# Minibinder mutations against a nucleotidyltransferase domain-containing protein

The target is a nucleotidyltransferase domain-containing protein from Ectothiorhodospiraceae.

Target sequence: MDHEHLLQRLQAVLGEHRDAVACAYLFGSRARGQGRPVSDVDVAVLFRQPQGRELLGPGVSLRADMEESLGLEVDLIDLQAAPVDLVHRVLRDGVLLMDAAPEQRIAFEVDARNRYFDLLPYLQEYRKGTPA

Starting binder, the first reference: MSLAEAFKELLEEDEEAARNVMKGYVDAYYDLEDRVEEHPEEFDEEEAKIELGILFGTMLEFVKIYKKWERSQ

This is the structural model for those sequences.
């Protein structure tokens, strides 16, 4: 499946889930054009509501639909639950697949950037002061 | 008969029982994940990853079957 077809299928599935999904990004090797044909597809999702552990919750349902549509494994990341550095990489390098709630997305991106910059001085000091 | 075929038959006969089977896998997944996080010294990391993958993968397969069945009702 070529890159444009992959994007179209992901966007179609995400469109069916607009009531649960605020926005979504393709990230990882496939976002950089480096994915192998059978490698996992990395998708990061900002849900409109916090995700729990429910059977048939929006996250599980969306992942099932993506895998069925693509015929590939999908690694689906909940952006609200992800570590700050992973969120930063997604926002830096990811390809926006869908934006159903622009105000929520922008607020999330601003907050994620602020959290990353609050952490950055400690990451720089740690690297300088701690030999491997 | 495969596990997937057994699940399909159960689902067609008794939806609530099929949902309880799926819930059992979800519960087992999170129970193991929590125990590994709380007591990492009691588990081999690689074996735990394999078991978590099997539990989640089986649950997800059943969810795909359930969703197809639901759309056909």
């Amino acid at each position: 499946m070529d890159h444009e077809h992959l994007l179209q299928r992901l966007q179609a599935v995400l469109g069916e889930h607009r009531d649960a999904v605020a926005c979504a990004y393709l990230f990882g090797s496939r976002a950089r054009g480096q994915g192998r044909p059978v490698s996992d597809v990395d998708v990061a999702v900002l849900f409109r509501q916090p995700q729990g552990r429910e059977l048939l919750g929006p996250g599980v349902s969306l992942r099932a639909d993506m895998e069925e549509s693509l015929g590939l494994e999908v690694d689906l990341i909940d952006l609200q639950a992800a570590p700050v550095d992973l969120v930063h990489r997604v926002l830096r390098d990811g390809v926006l697949l869908m934006d159903a709630a622009p105000e929520q997305r922008i607020a999330f991106e601003v907050d994620a950037r602020n959290r990353y910059f609050d952490l950055l001085p400690y990451l720089q000091e740690y690297r300088k002061g701690t030999p491997a | 008969m495969s596990l997937a075929e057994a699940f399909k038959e159960l689902l067609e006969e008794d939806e609530e029982a099929a949902r309880n089977v799926m819930k059992g896998y979800v519960d087992a997944y999170y129970d193991l994940e929590d125990r590994v996080e709380e007591h990492p010294e009691e588990f081999d990391e690689e074996e735990a990853k394999i078991e978590l993958g099997i539990l989640f993968g089986t649950m997800l397969e059943f969810v795909k079957i359930y969703k197809k069945w639901e759309r056909s009702q």

Every structure and every effect on binding here is a computed prediction, not a measurement.

## E33R

Binder Glu33, on helix 2, grazes target Arg53. The E33R mutant will presumably bind far more weakly than the reference. Arg33 puts a positive charge beside Arg53, and repulsion likely outweighs gains elsewhere, including a salt bridge from binder Asp31 to that same target arginine.

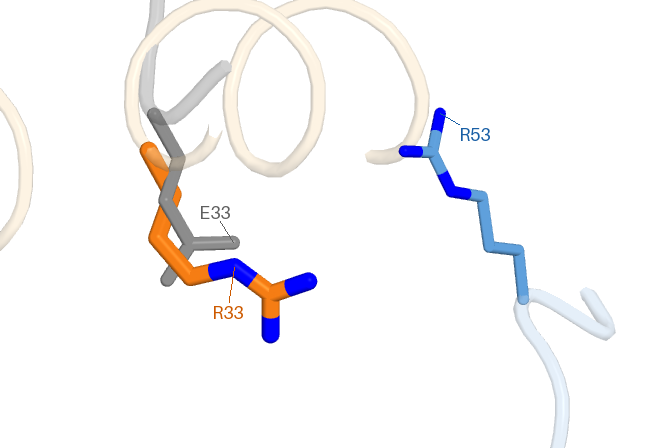
E33R beside target Arg53, with the old side chain gray, the new one orange and the target blue. Dashes in these pictures mark polar contacts in a single prediction; only those that persist from model to model count as bonds in the text.

## K68R

Binder Lys68, on helix 3, forms a salt bridge with target Glu68. With K68R, the modelled binder appears to bind more tightly, and it becomes the reference. Arg68 keeps the same bridge, so the contacts alone do not explain the gain; its broader guanidinium group may pair better with the carboxylate.

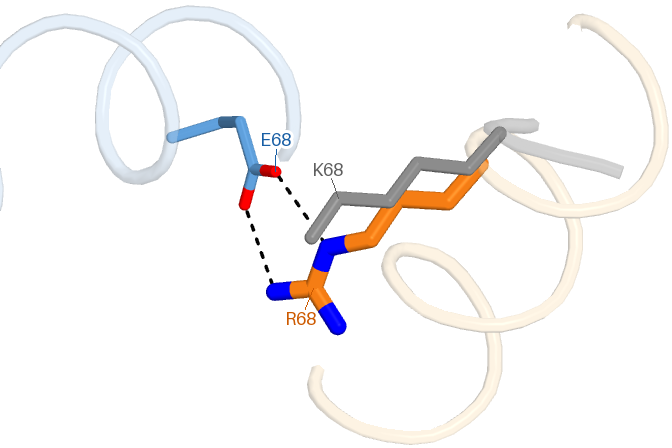
K68R beside target Glu68.

## K23V/Y30D

On binder helix 2, Lys23 brushes target Leu55 and Tyr30 rests against target Arg53. If you make K23V/Y30D, predicted binding drops sharply. Val23 has no lasting contact, and Asp30 hardly reaches Arg53 despite its complementary charge. Losing the ring is a plausible cause, but this mutant cannot separate the two mutations.

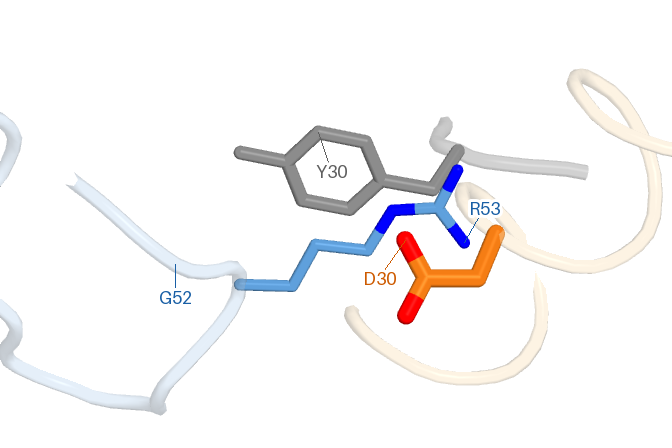
Y30D with target Gly52 and Arg53.

## F56K

Binder Phe56, on helix 3, lies against target Arg63. The computed verdict on F56K is a large loss. Lys56 only skims Arg63, and binder Met59 loses contact with target Val60. A flexible cation is probably a poor substitute for a flat ring beside an arginine.

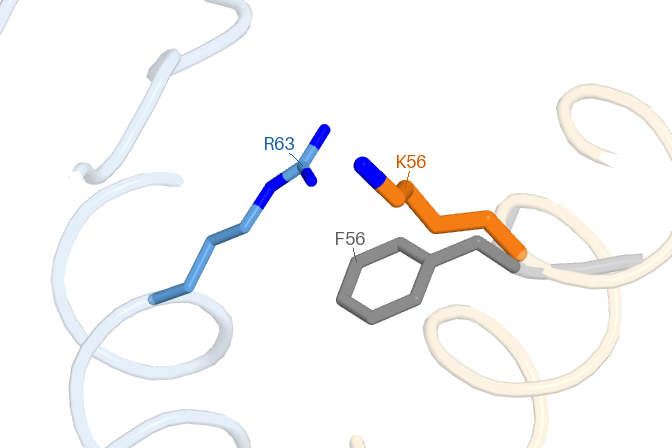
F56K beside target Arg63.

## K67N

Binder Lys67, on helix 3, makes a salt bridge to target Asp65. The K67N mutant is expected to bind much more weakly than the reference. Asn67 makes only glancing contact with target Ala64 and Asp65. Being short and neutral, it likely cannot make up for the lost charge pair.

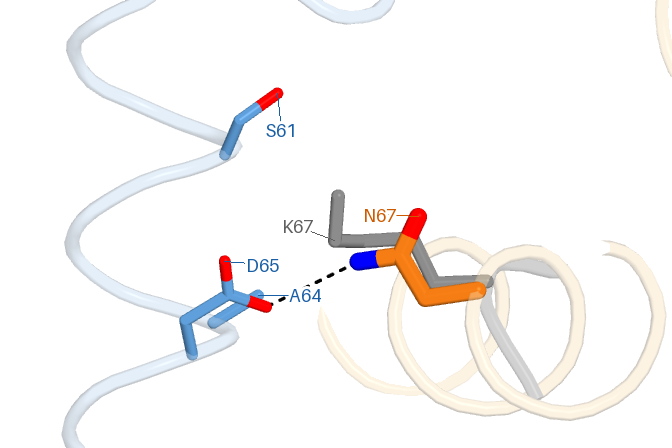
K67N with target Ser61, Ala64 and Asp65.

## L60F

Binder Leu60, on helix 3, sits against target Arg63 and Ala64. With L60F, the modelled binder appears to bind about as tightly, so the reference keeps leucine. Phe60 additionally reaches target Val60 and Glu67, and binder Arg71 bridges to target Glu68. However, binder Phe56 and Lys64 lose their packing against target Arg63 and Glu67, respectively, so gains and losses may cancel.

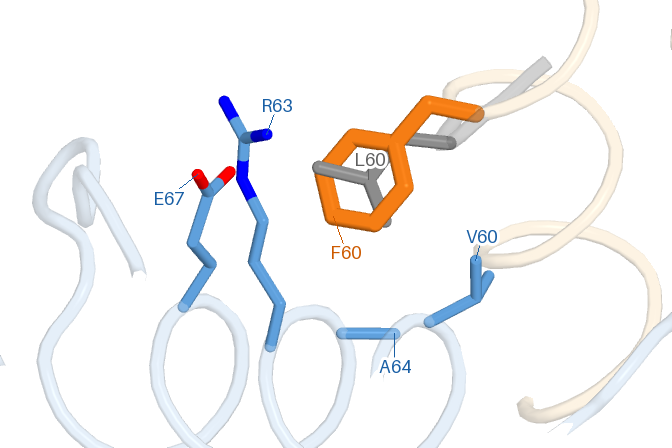
L60F with target Val60, Arg63, Ala64 and Glu67.

## K64E

Binder Lys64, on helix 3, lies across target Ala64 and Glu67, forming a salt bridge with the latter. If you make K64E, predicted binding falls steeply. The mutant cannot be placed reliably on the target. The reversed charge probably turns attraction into repulsion near target Glu67 and Glu68.

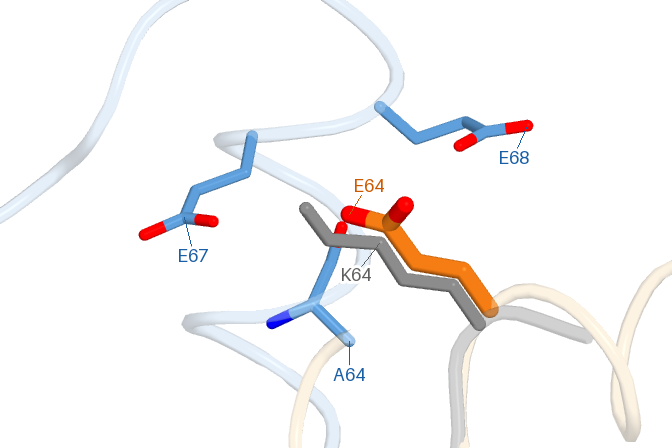
K64E laid onto the reference pose, with target Ala64, Glu67 and Glu68.

## D34F

Binder Asp34, on helix 2, forms a salt bridge with target Arg53. For D34F, the predicted verdict is a heavy loss. Phe34 finds no stable partner on the target, which suggests that this position contributes through charge and offers a ring little to rest on.

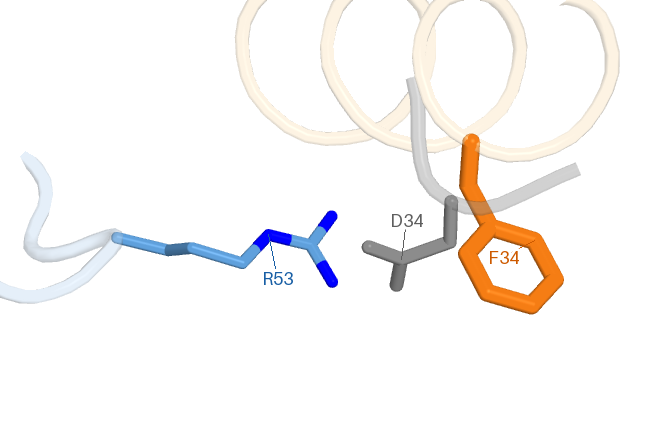
D34F beside target Arg53.

## K64I

Isoleucine replaces binder Lys64, which touches target Ala64 and pairs with target Glu67. The K64I mutant will presumably bind far more weakly than the reference. No dependable binding pose emerges. Since isoleucine adds no negative charge, losing the lysine's reach and salt bridge seems damaging even without repulsion.

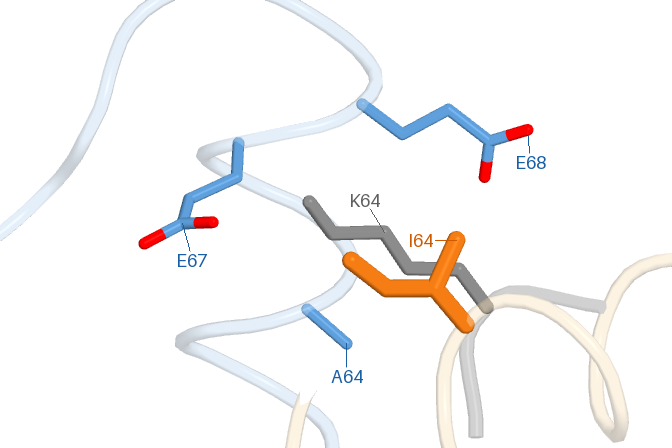
K64I with target Ala64, Glu67 and Glu68.

## Y30F

This mutation removes the hydroxyl from binder Tyr30, which rests on target Arg53. With Y30F, the binder is predicted to hold about as tightly, and the reference is unchanged. Phe30 preserves the contact, suggesting that the ring matters more than its hydroxyl.

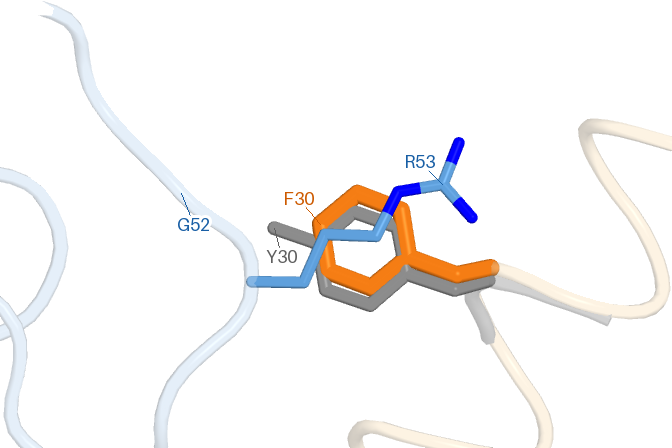
Y30F with target Gly52 and Arg53.

## Y30V

A small branched side chain replaces binder Tyr30 against target Arg53. If you make Y30V, computed binding goes far down. Val30 still touches Arg53, and binder Lys67 gains a hydrogen bond to target Ser61, so the contacts do not explain the drop. Given that phenylalanine is tolerated, a cation–π attraction between ring and arginine may be what is missing.

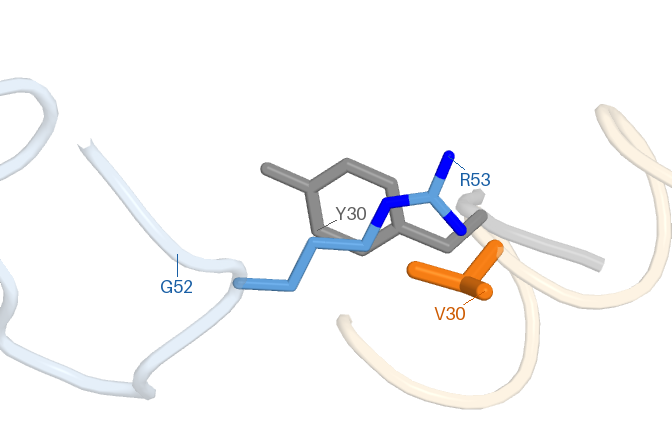
Y30V with target Gly52 and Arg53.

## F56M/R71G

On binder helix 3, Phe56 leans on target Arg63 and Arg71 grazes target Asp65. The computed verdict on F56M/R71G is a loss. Met56 retains the Arg63 contact, while Gly71 has no steady partner. Methionine may suit the arginine less than a ring does, or glycine may loosen the helix; neither effect is isolated.

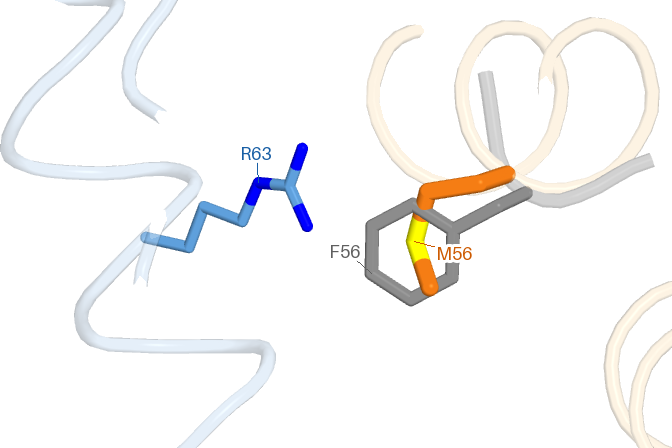
F56M beside target Arg63.

## K67R

Arginine replaces binder Lys67, the salt-bridge partner of target Asp65. The K67R mutant is expected to bind on par with the reference, which keeps lysine. Arg67 holds the bridge and adds packing against target Ser61 and Asp65. Together with K67N, this suggests that positive charge matters more here than extra contact.

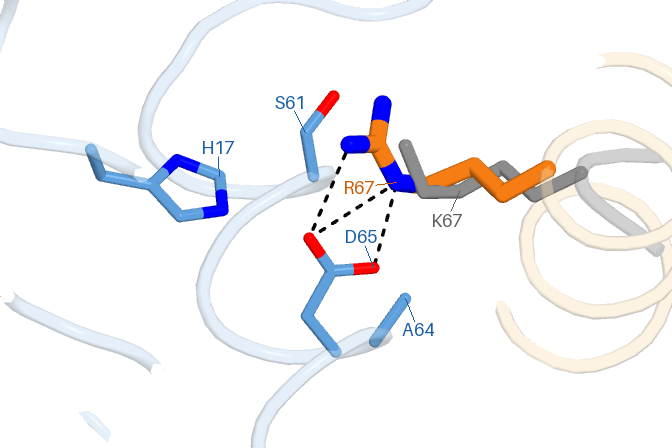
K67R with target His17, Ser61, Ala64 and Asp65.

## R19F/K64N

Binder Arg19, on helix 2, brushes target Leu55 and Leu56, while binder Lys64 covers target Ala64 and bridges to Glu67. With R19F/K64N, the modelled binder appears to bind far less tightly. Its placement on the target is uncertain. Losing Lys64 could account for this, as in the earlier single mutants, although Phe19 may contribute.

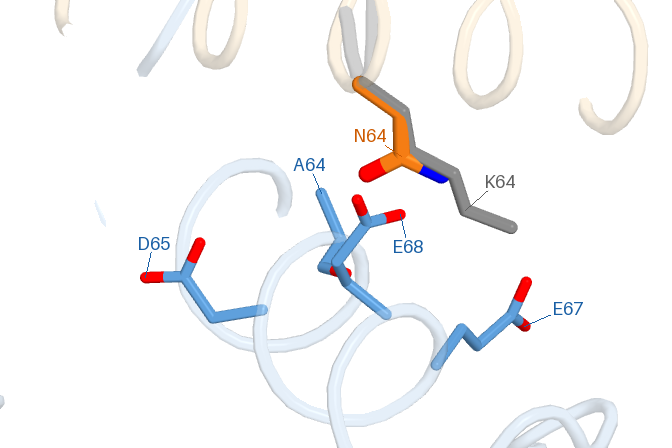
K64N laid onto the reference pose, with target Ala64, Asp65, Glu67 and Glu68.

## V26H/K49E

Binder Val26, on helix 2, lightly touches target Arg53 and Leu55; binder Lys49, on helix 3, has no steady contact. If you make V26H/K49E, predicted binding goes up, and both mutations enter the reference.

His26 hydrogen-bonds to the backbone of target Arg53 and settles against Arg53, Glu54 and Leu55, while Glu49 stays unengaged. Binder Glu33 now bridges to target Arg53, and binder Met59 reaches target Leu55. A closer grip on this loop is a plausible reason, but a longer-range charge effect from Glu49 cannot be excluded.

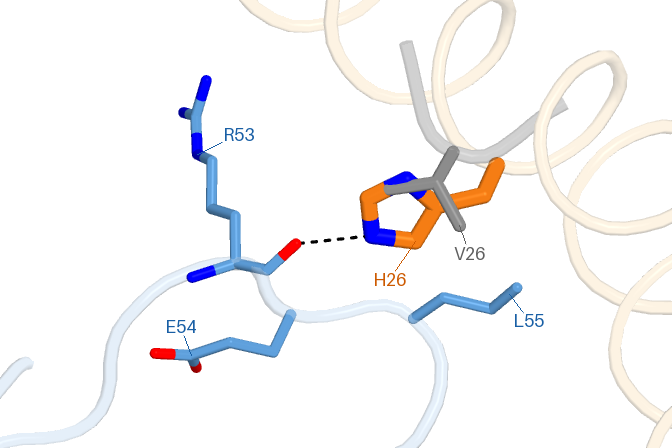
V26H with target Arg53, Glu54 and Leu55.

## K64A

In the new reference, binder Lys64 still touches target Ala64 and pairs with Glu67. The predicted verdict on K64A is a large loss. The binder's new alanine makes no lasting contact. As with the other replacements here, the likely cost is the missing long, positive side chain.

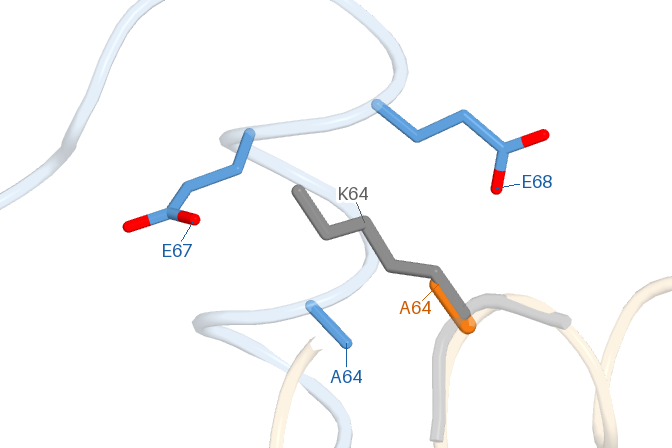
K64A with target Ala64, Glu67 and Glu68.

## M59Y

Binder Met59, on helix 3, nestles against target Leu55 and Val60. The M59Y mutant is predicted to bind more strongly and becomes the reference. Tyr59 keeps both contacts and hydrogen-bonds to the backbone of target Leu56. Binder Met22 gains contact with target Leu56 and binder Lys23 with target Leu55, though binder His26 leaves target Glu54. Tyrosine probably suits this spot by covering nonpolar side chains while anchoring the loop backbone.

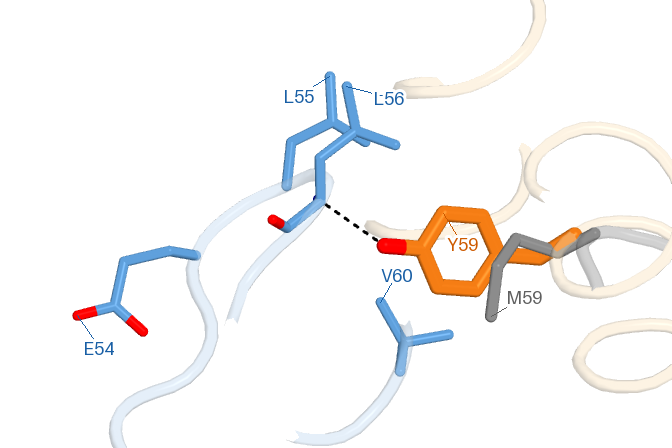
M59Y with target Glu54, Leu55, Leu56 and Val60.

## H26Y

Binder His26 hydrogen-bonds to the backbone of target Arg53 and rests on target Leu55. With H26Y, the modelled binder appears to bind less tightly, so histidine stays. Tyr26 bonds to the backbones of target Arg53 and Glu54 and lies against both residues and Leu55. These richer contacts do not explain the loss; the larger ring may fit the loop with some strain.

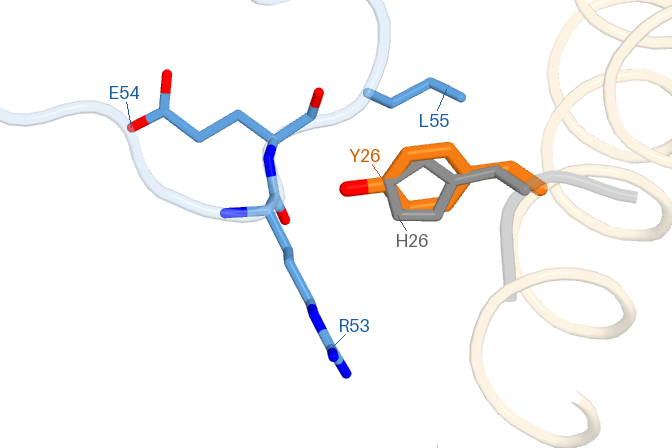
H26Y with target Arg53, Glu54 and Leu55.

## The final design

The best design carries V26H/K49E/M59Y/K68R. It is predicted to bind far better than the starting binder, and its interface is modelled with confidence.

Final sequence: MSLAEAFKELLEEDEEAARNVMKGYHDAYYDLEDRVEEHPEEFDEEEAEIELGILFGTYLEFVKIYKRWERSQ

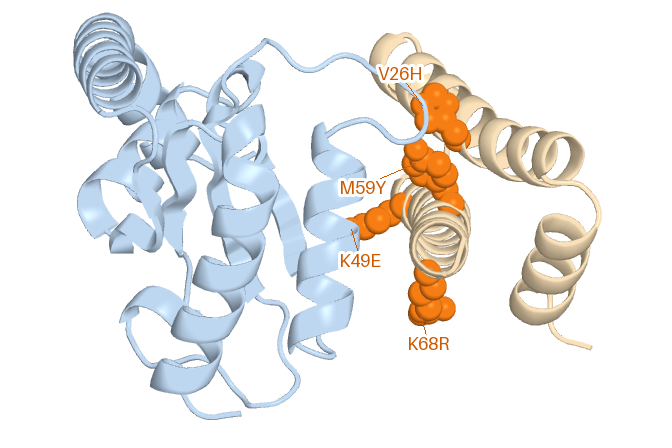
The final complex, with the target pale blue, the binder pale orange and the side chains of V26H/K49E/M59Y/K68R as orange spheres.

## What this target wants from a binder

Around target Arg53, the predictions favor acidic residues at binder positions 33 and 34 and an aromatic ring, tyrosine or phenylalanine, at 30. Along the same target loop, they favor backbone hydrogen bonds from binder Tyr59 and probably His26, whose gain is seen only together with Glu49. Binder Met22, Val63 and Tyr66 cover the nonpolar patch of target Leu55, Leu56 and Val60, though none is tested by mutation.

Along the target helix, the predictions favor binder Phe56 against target Arg63, with leucine or phenylalanine at binder position 60. The acidic stretch calls for long, positive binder side chains: Lys64 for target Glu67, lysine or arginine at 67 for target Asp65, and preferably arginine at 68 for target Glu68.

The predictions disfavor a positive charge at binder position 33, removing the rings at 30 or 56, enlarging His26 to tyrosine, and giving up the salt bridges at 34, 64 or 67. Extra contacts alone do not reliably improve predicted binding.